The target is hemerythrin from Magelona berkeleyi.

Target sequence: MPSYKCPEPYVWDCSFRTFYQQIDEDHKGLFLATFTVAAFPFSKSALKNLNAVMIQHFVNEENIMKRAEYVGFPEHKKIHDEFLAKLAGFSCPVGQGDIDFAKQWLVDHVKNIDFKYKRQL

Starting nanobody, numbered sequentially along the chain: QVQLVQSGGGLVQAGGSLRLSCAASVRTYSLYAVGWYRQAPGKQRELVADITDLGDTDYADSGKGRFTISRDNAKNTVYLQMNRLKPEDTAVYYCHAVLAGETPQYAWGQGTQVTVSS

Here is the predicted structure of the unmutated complex.
Amino acid sequence: MPSYKCPEPYVWDCSFRTFYQQIDEDHKGLFLATFTVAAFPFSKSALKNLNAVMIQHFVNEENIMKRAEYVGFPEHKKIHDEFLAKLAGFSCPVGQGDIDFAKQWLVDHVKNIDFKYKRQL
Amino acid sequence: QVQLVQSGGGLVQAGGSLRLSCAASVRTYSLYAVGWYRQAPGKQRELVADITDLGDTDYADSGKGRFTISRDNAKNTVYLQMNRLKPEDTAVYYCHAVLAGETPQYAWGQGTQVTVSS
Repeated sequence: MPSYKCPEPYVWDCSFRTFYQQIDEDHKGLFLATFTVAAFPFSKSALKNLNAVMIQHFVNEENIMKRAEYVGFPEHKKIHDEFLAKLAGFSCPVGQGDIDFAKQWLVDHVKNIDFKYKRQL
Repeated sequence: QVQLVQSGGGLVQAGGSLRLSCAASVRTYSLYAVGWYRQAPGKQRELVADITDLGDTDYADSGKGRFTISRDNAKNTVYLQMNRLKPEDTAVYYCHAVLAGETPQYAWGQGTQVTVSS
């Protein structure tokens, strides 16, 4: 799968737009939460928040996929579950490798995986 | 560009207290996460305390039990209450924030001198 360039500063921009309002607003929040862990790697509070918003976003997105009967939903959910397991393993201070992984994962997930459901939800 | 405006600080005797404040310069931006840092002459800037928008807090060992970080969402302001101050707390104190708004951004406050005399 292609790897996309992370924006600098690490902020959602229009290239990430799926054109589903709830999903796009969720994604803005994910970028903000990831940005915050990168700014405050010693903060248990920032990491807890990133986990919480990611879980909530995945629930929201998966419900949208289920209601639309999106054929790719089972494979998409597996990707979500695997990432949550990796994220749950982060601890403070969050290492630069883990920060870089989370940043790159989110960018690539939106553009490689989420974009597959465009016009199908 | 949105700025952070700090207030408080100054000269205080050992054992005294000060409260520092940090606010966004415009009301359309909220303080998503705020950390207080300090830098003494010749030393690296170090984290003292931080708070998230949900109110969760963390403290560095140097101020734990003496310093309290808090937020007032209605005033879009974060505070650092510093009690039982020691000469070792003498430094320039900076707030650093992730600002949420139309375009999220990092910002640093201008810094405020805290001087604790014996």

All the structures and effects described here are computed predictions, not measurements.

## Round 1: P104T

P104T, in the binder's CDR3, is predicted to be beneficial and becomes the running best. Pro104 lies against the target's Val11 and Leu32, whereas threonine keeps Leu32 and trades Val11 for Phe35. Its methyl group may suit this hydrophobic helix face, or the loop may settle better without proline's rigid ring. Elsewhere, the binder's Tyr32 reaches the target's Ala33, and its Asp50 gains a hydrogen bond to the target's Ser45.

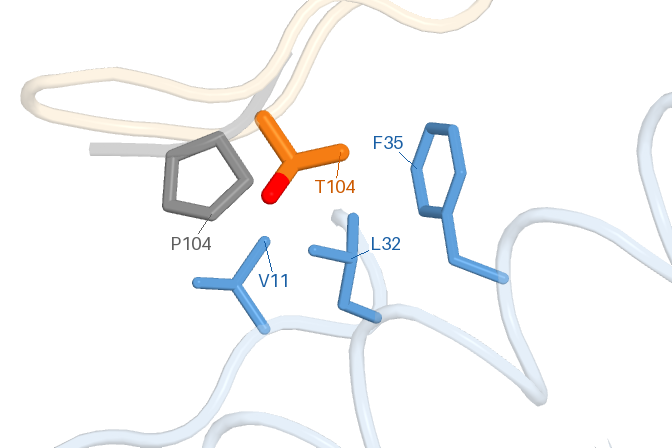
P104T, with the old side chain in gray, the new one in orange, and target residues Val11, Leu32 and Phe35 in blue. Only one of the repeated predictions is pictured each time, with dashes for its possible hydrogen bonds; the text goes by what most predictions agree on, which may be fewer bonds.

## Round 2: V34W

The CDR1 mutation V34W is predicted to be strongly deleterious and is discarded. Val34 only grazes the target's Phe40, and tryptophan makes no lasting contact, so the contacts explain little. This position usually points into the nanobody's core, where a bulky indole could distort the loop.

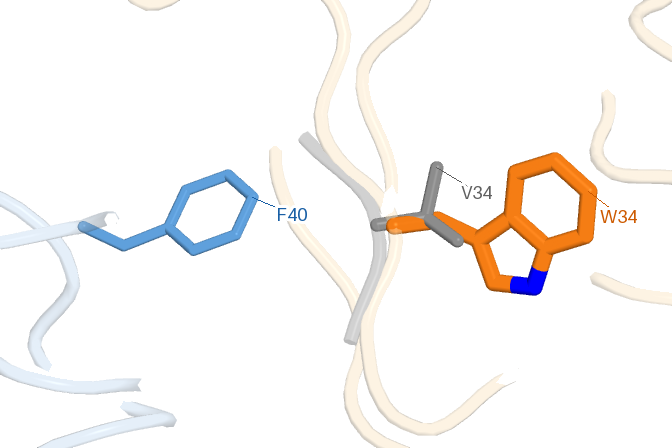
V34W beside target residue Phe40.

## Round 3: D53E, V98A, T104P

Together, D53E, V98A and T104P are predicted to be strongly deleterious, and none is kept. The complex cannot be modelled with confidence. In the running best, Asp53 of CDR2 has no regular partner, while Val98 of CDR3 rests on the target's Phe35, Thr36 and Phe40. Alanine would fill less of that space, and T104P undoes round 1, but the blame cannot be divided.

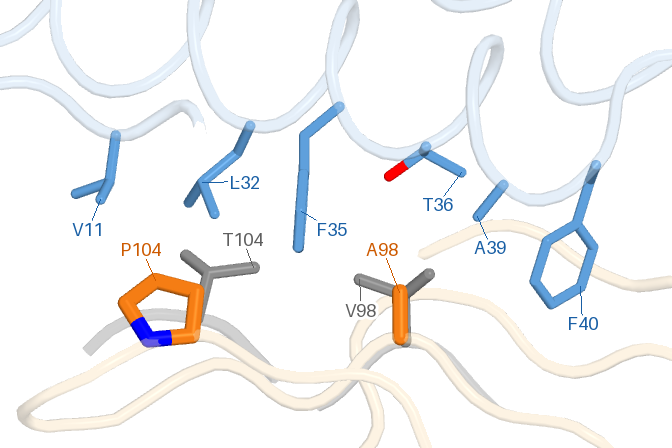
T104P and V98A with target residues including Leu32, Phe35, Thr36 and Phe40.

## Round 4: Y32T

Y32T, in CDR1, is predicted to be deleterious, so tyrosine stays. The binder's Tyr32 covers the target's Leu32, Ala33 and Thr36 and hydrogen-bonds to Asn49. Threonine merely brushes Leu32. Both side chains carry a hydroxyl, but threonine probably lacks the breadth to cover the helix and the reach to meet Asn49.

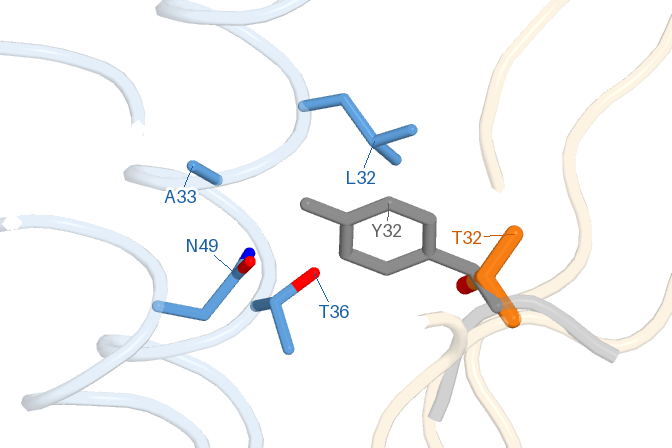
Y32T with target residues Leu32, Ala33, Thr36 and Asn49.

## Round 5: D50S

A strongly deleterious effect is predicted for D50S in CDR2, which is dropped. Asp50 hydrogen-bonds to the target's Ser43 and Ser45, while the shorter serine only skims Phe40 and Ser43. The binder's Asp56 also loses its salt bridge to the target's Lys48. Position 50 seems to need a polar group that extends far enough to bond with Ser43.

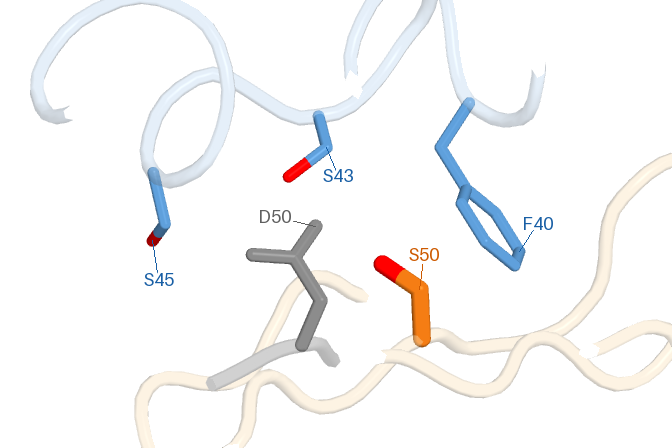
D50S with target residues Phe40, Ser43 and Ser45.

## Round 6: L54T, D56Q, Q105F

The combination of L54T and D56Q in CDR2 with Q105F in CDR3 is predicted to be deleterious, leaving the running best unchanged. Neutral Gln56 cannot reproduce the salt bridge from Asp56 to the target's Lys48. Position 54 loses a faint contact with the target's Asn49, and position 105 stays at the fringe of Phe35. The lost charge pair is the most visible change, though its effect is not isolated.

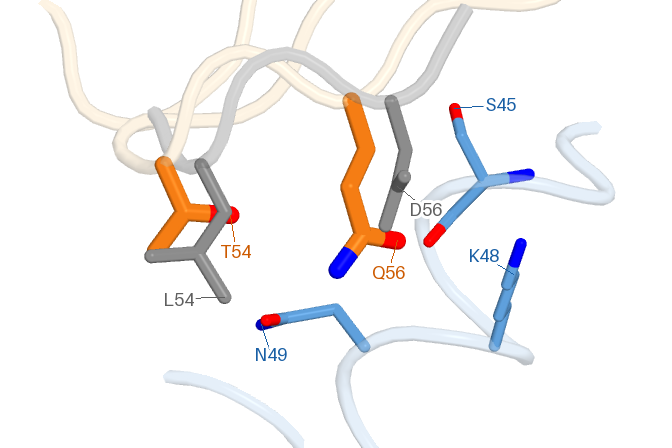
D56Q and L54T with target residues Ser45, Lys48 and Asn49.

## Round 7: V34N, D58L, Q105L

V34N, D58L and Q105L are jointly predicted to be strongly deleterious and are set aside. No reliable binding geometry emerges. Val34 and Gln105 hardly meet the target, but Asp58, in CDR2, sits against the target's Lys44 and forms a backbone hydrogen bond with Ser45. Leucine may suit this polar spot poorly, and asparagine may disturb the core at position 34; either could contribute.

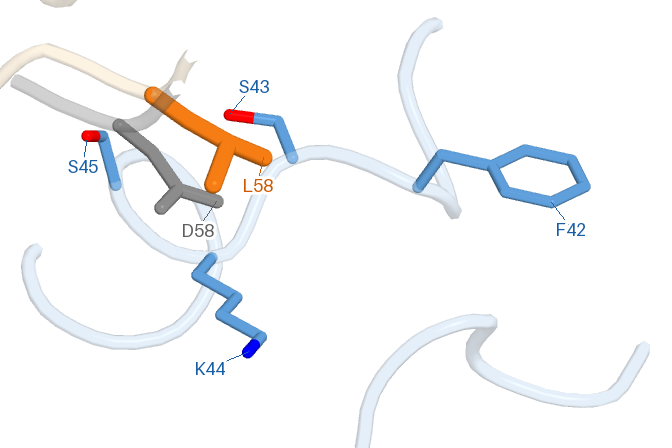
D58L with target residues Phe42, Ser43, Lys44 and Ser45.

## Round 8: A33S

A33S, in CDR1, is predicted to be strongly deleterious and is not retained. The binder's Ala33 presses its methyl group against the target's Phe40, and with serine the placement of the nanobody becomes uncertain. A plausible reason is that a hydroxyl beside this aromatic ring gives up water without finding a good partner.

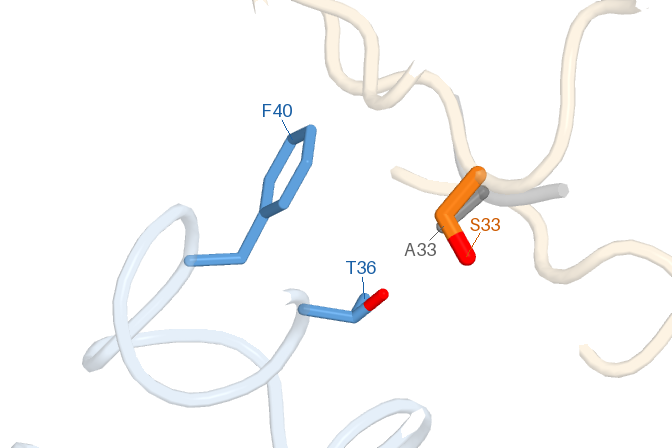
A33S with target residues Thr36 and Phe40.

## Round 9: A33G

For A33G, the predicted effect is also strongly deleterious, and alanine remains. Again there is no dependable model of the complex. Glycine removes the methyl that meets the target's Phe40 and makes the backbone more flexible. Read alongside round 8, this suggests that the position needs nonpolar surface against the ring.

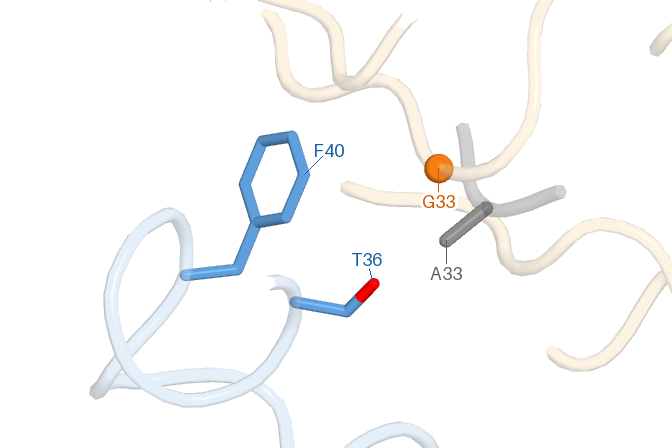
A33G with target residues Thr36 and Phe40.

## Round 10: D58G

D58G is predicted to be strongly deleterious, so Asp58 is kept. Glycine holds neither of aspartate's contacts with the target's Lys44 and Ser45, and the binder's Asp56 lets go of Lys48. New contacts appear, from the binder's Tyr37 to the backbone of the target's Ala39 and from its Tyr106 to the target's Pro9. The nanobody appears to shift once Asp58 no longer anchors it.

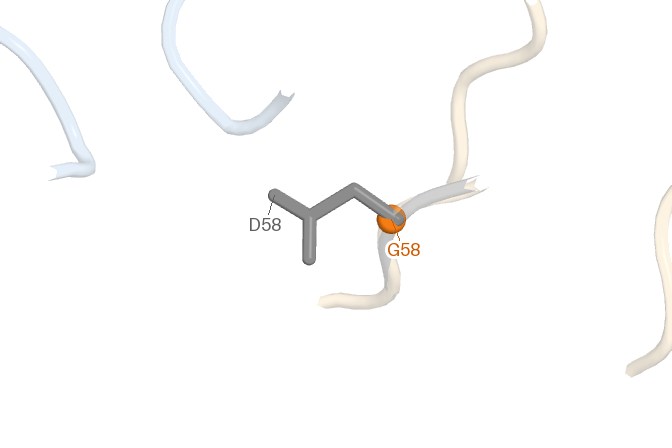
D58G, with the old binder laid onto the new pose and no target residue close enough to be drawn.

## Round 11: Y32R, G35D, A97N

Y32R and G35D in CDR1, with A97N in CDR3, are predicted to be strongly deleterious and go no further. The variant has no trustworthy pose. It gives up Tyr32, which round 4 showed to be useful, and places charged or polar groups at two small positions bordering the target's Phe40. Crowding or burial of those groups could add to the loss.

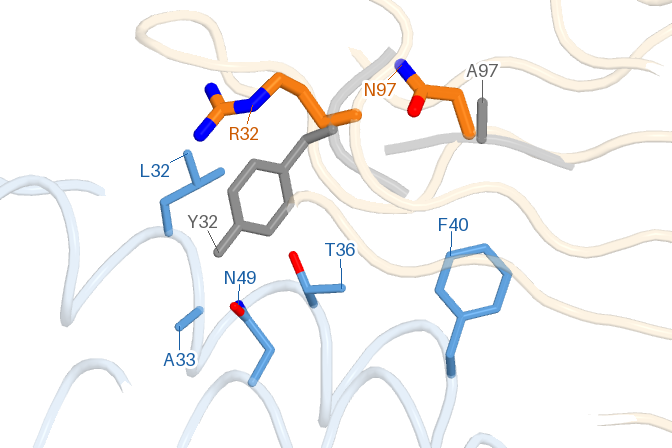
Y32R and A97N, laid onto the earlier design's pose, with target residues including Leu32, Thr36, Phe40 and Asn49.

## Round 12: A33M

A33M is predicted to be strongly beneficial and joins P104T in the running best. Methionine keeps alanine's contact with the target's Phe40 and extends to Thr36. Its long, flexible, nonpolar side chain probably fills space that alanine leaves empty, consistent with the serine and glycine results. The gain comes even though the binder's Asp56 loses its salt bridge to the target's Lys48, so that pair looks dispensable here.

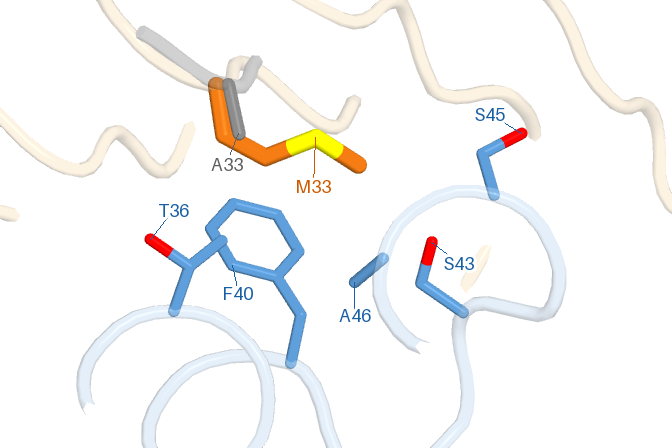
A33M with target residues including Thr36 and Phe40.

## Round 13: D50N, L54G, Y106L

As a set, D50N, L54G and Y106L are predicted to be beneficial, and all three enter the running best. Asn50 keeps the hydrogen bond to the target's Ser43 but releases Ser45. The binder's Asp58 gains hydrogen bonds to Ser43 and to the backbone of Lys44 and Ser45, perhaps helped by the removal of a nearby negative charge. In CDR3, Leu106 contacts the target's Phe35 and Ala39, where tyrosine in the preceding design meets only Phe35. Position 54 has no stable contact either way. No single mutation can take the credit.

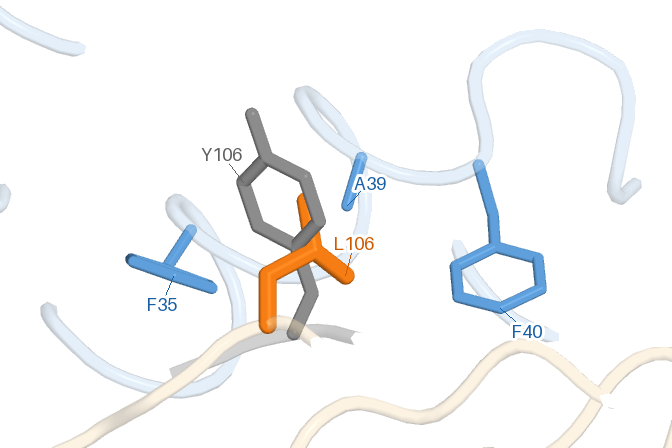
Y106L with target residues Phe35, Ala39 and Phe40.

## Round 14: D58P

The prediction for D58P is strongly deleterious, and it is rejected. Asp58 now ties into the target's Ser43, Lys44 and Ser45, and with proline the complex cannot be placed confidently. Proline has neither a carboxylate nor a backbone NH, and it may also bend the strand. As with glycine, losing aspartate's hydrogen bonds is a likely cause.

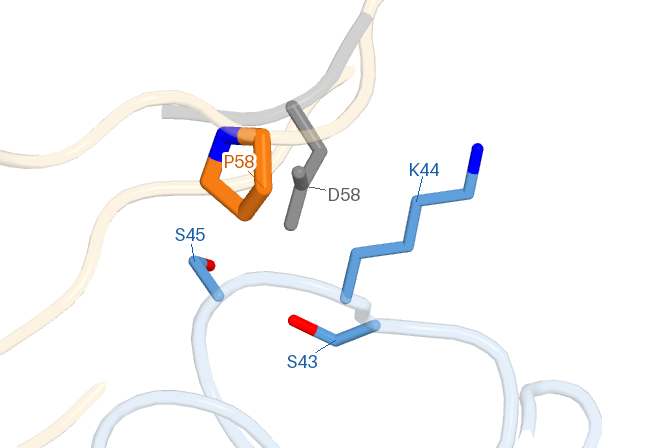
D58P, laid onto the earlier design's pose, with target residues Ser43, Lys44 and Ser45.

## Round 15: L106F

L106F is predicted to be strongly deleterious, so leucine stays. Phenylalanine keeps the target's Phe35 but loses Ala39, which the binder's His96 now touches. Branched leucine may fit this spot better than a flat ring does. However, tyrosine serves here in earlier designs, and so small a change in contacts does not fully explain the large effect.

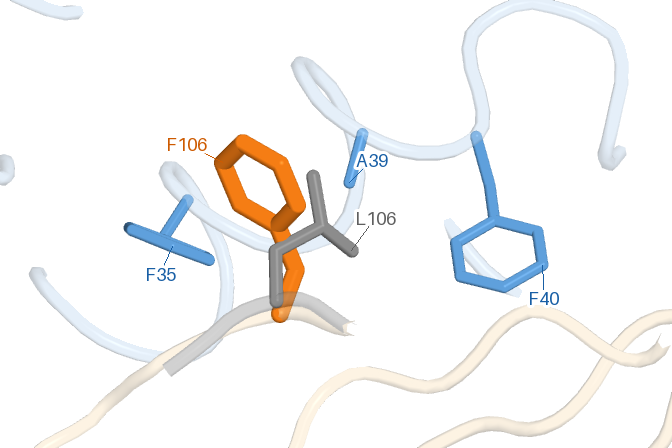
L106F with target residues Phe35, Ala39 and Phe40.

## Round 16: M33H, D58G, T104P

Combining M33H, D58G and T104P is predicted to be strongly deleterious, and the running best stands. His33 keeps the target's Thr36 and Phe40, adds Ser45 and Ala46, and hydrogen-bonds to Ser43. Gly58, though, loses the whole aspartate network, and Pro104 swaps the target's Phe35 for Val11. D58G is costly alone in round 10, so histidine cannot be judged from this result.

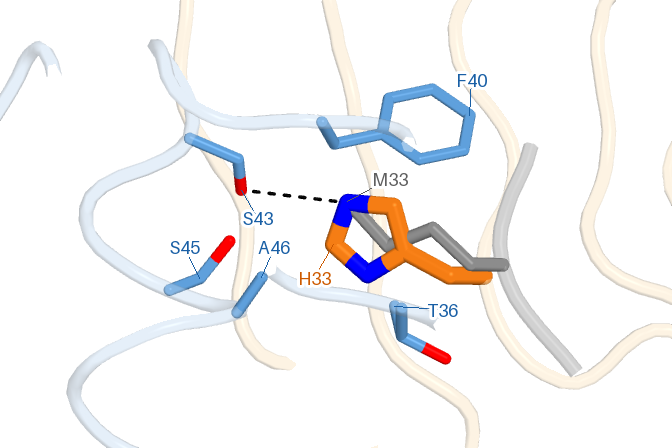
M33H with target residues Thr36, Phe40, Ser43, Ser45 and Ala46.

## Round 17: N50D, T104P, Q105L

N50D, T104P and Q105L together are predicted to be deleterious and are not adopted. Asp50 regains the target's Ser45, but the binder's Asp58 loses the hydrogen bonds it acquired in round 13. This fits the idea that two nearby carboxylates compete for the same site, without proving it. Pro104 touches the target's Val11, Leu32 and Phe35, and Leu105 remains peripheral.

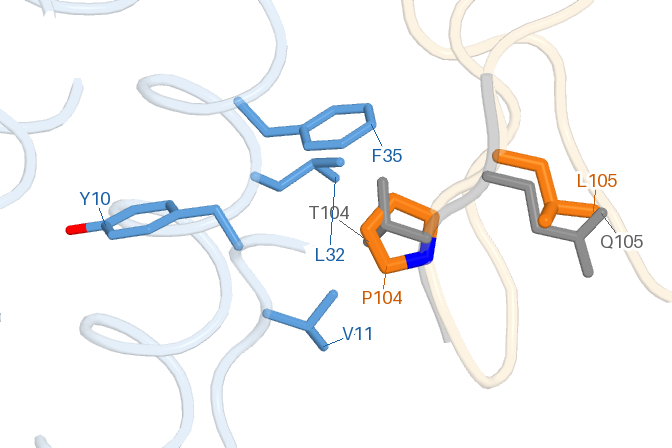
T104P and Q105L with target residues Tyr10, Val11, Leu32 and Phe35.

## The final design

The best design overall comes from round 13 and carries A33M, D50N, L54G, P104T and Y106L. It is predicted to be a large improvement on the start, with a confidently modelled interface.

Final sequence: QVQLVQSGGGLVQAGGSLRLSCAASVRTYSLYMVGWYRQAPGKQRELVANITDGGDTDYADSGKGRFTISRDNAKNTVYLQMNRLKPEDTAVYYCHAVLAGETTQLAWGQGTQVTVSS

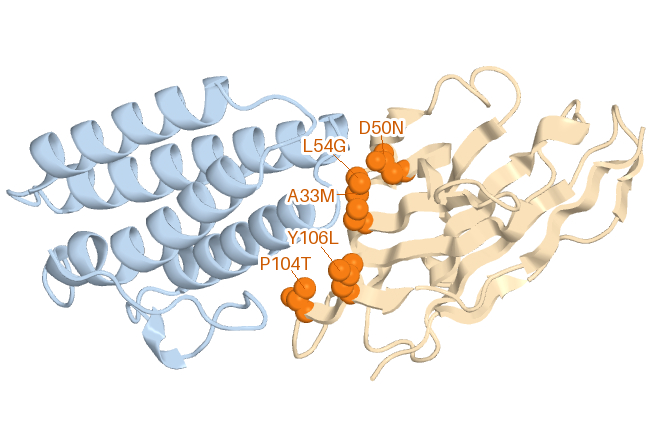
The final complex, with the target in pale blue, the binder in pale orange, and side chains that differ from the start as orange spheres.

## What this target wants

The predictions favor close, largely nonpolar packing over the target's Leu32, Phe35, Thr36, Ala39 and Phe40. On the binder, that means methionine at 33, leucine rather than phenylalanine at 106, threonine rather than proline at 104, and tyrosine at 32, which also bonds to the target's Asn49. The binder's Tyr37, His96 and Val98 surround Phe40 and its Ala100 meets Leu32, although none of these is tested alone.

At the target's Ser43, Lys44 and Ser45, the predictions favor hydrogen bonding, led by the binder's Asp58 and supported by asparagine or aspartate at 50, with asparagine in the best combination. The salt bridge to the target's Lys48 appears optional.

They disfavor serine or glycine at binder position 33, short side chains at 32 and 50, tryptophan at 34, and glycine or proline at 58. Of these positions, 33 and 58 look especially sensitive, since a single mutation at either can leave the complex without a reliable predicted pose.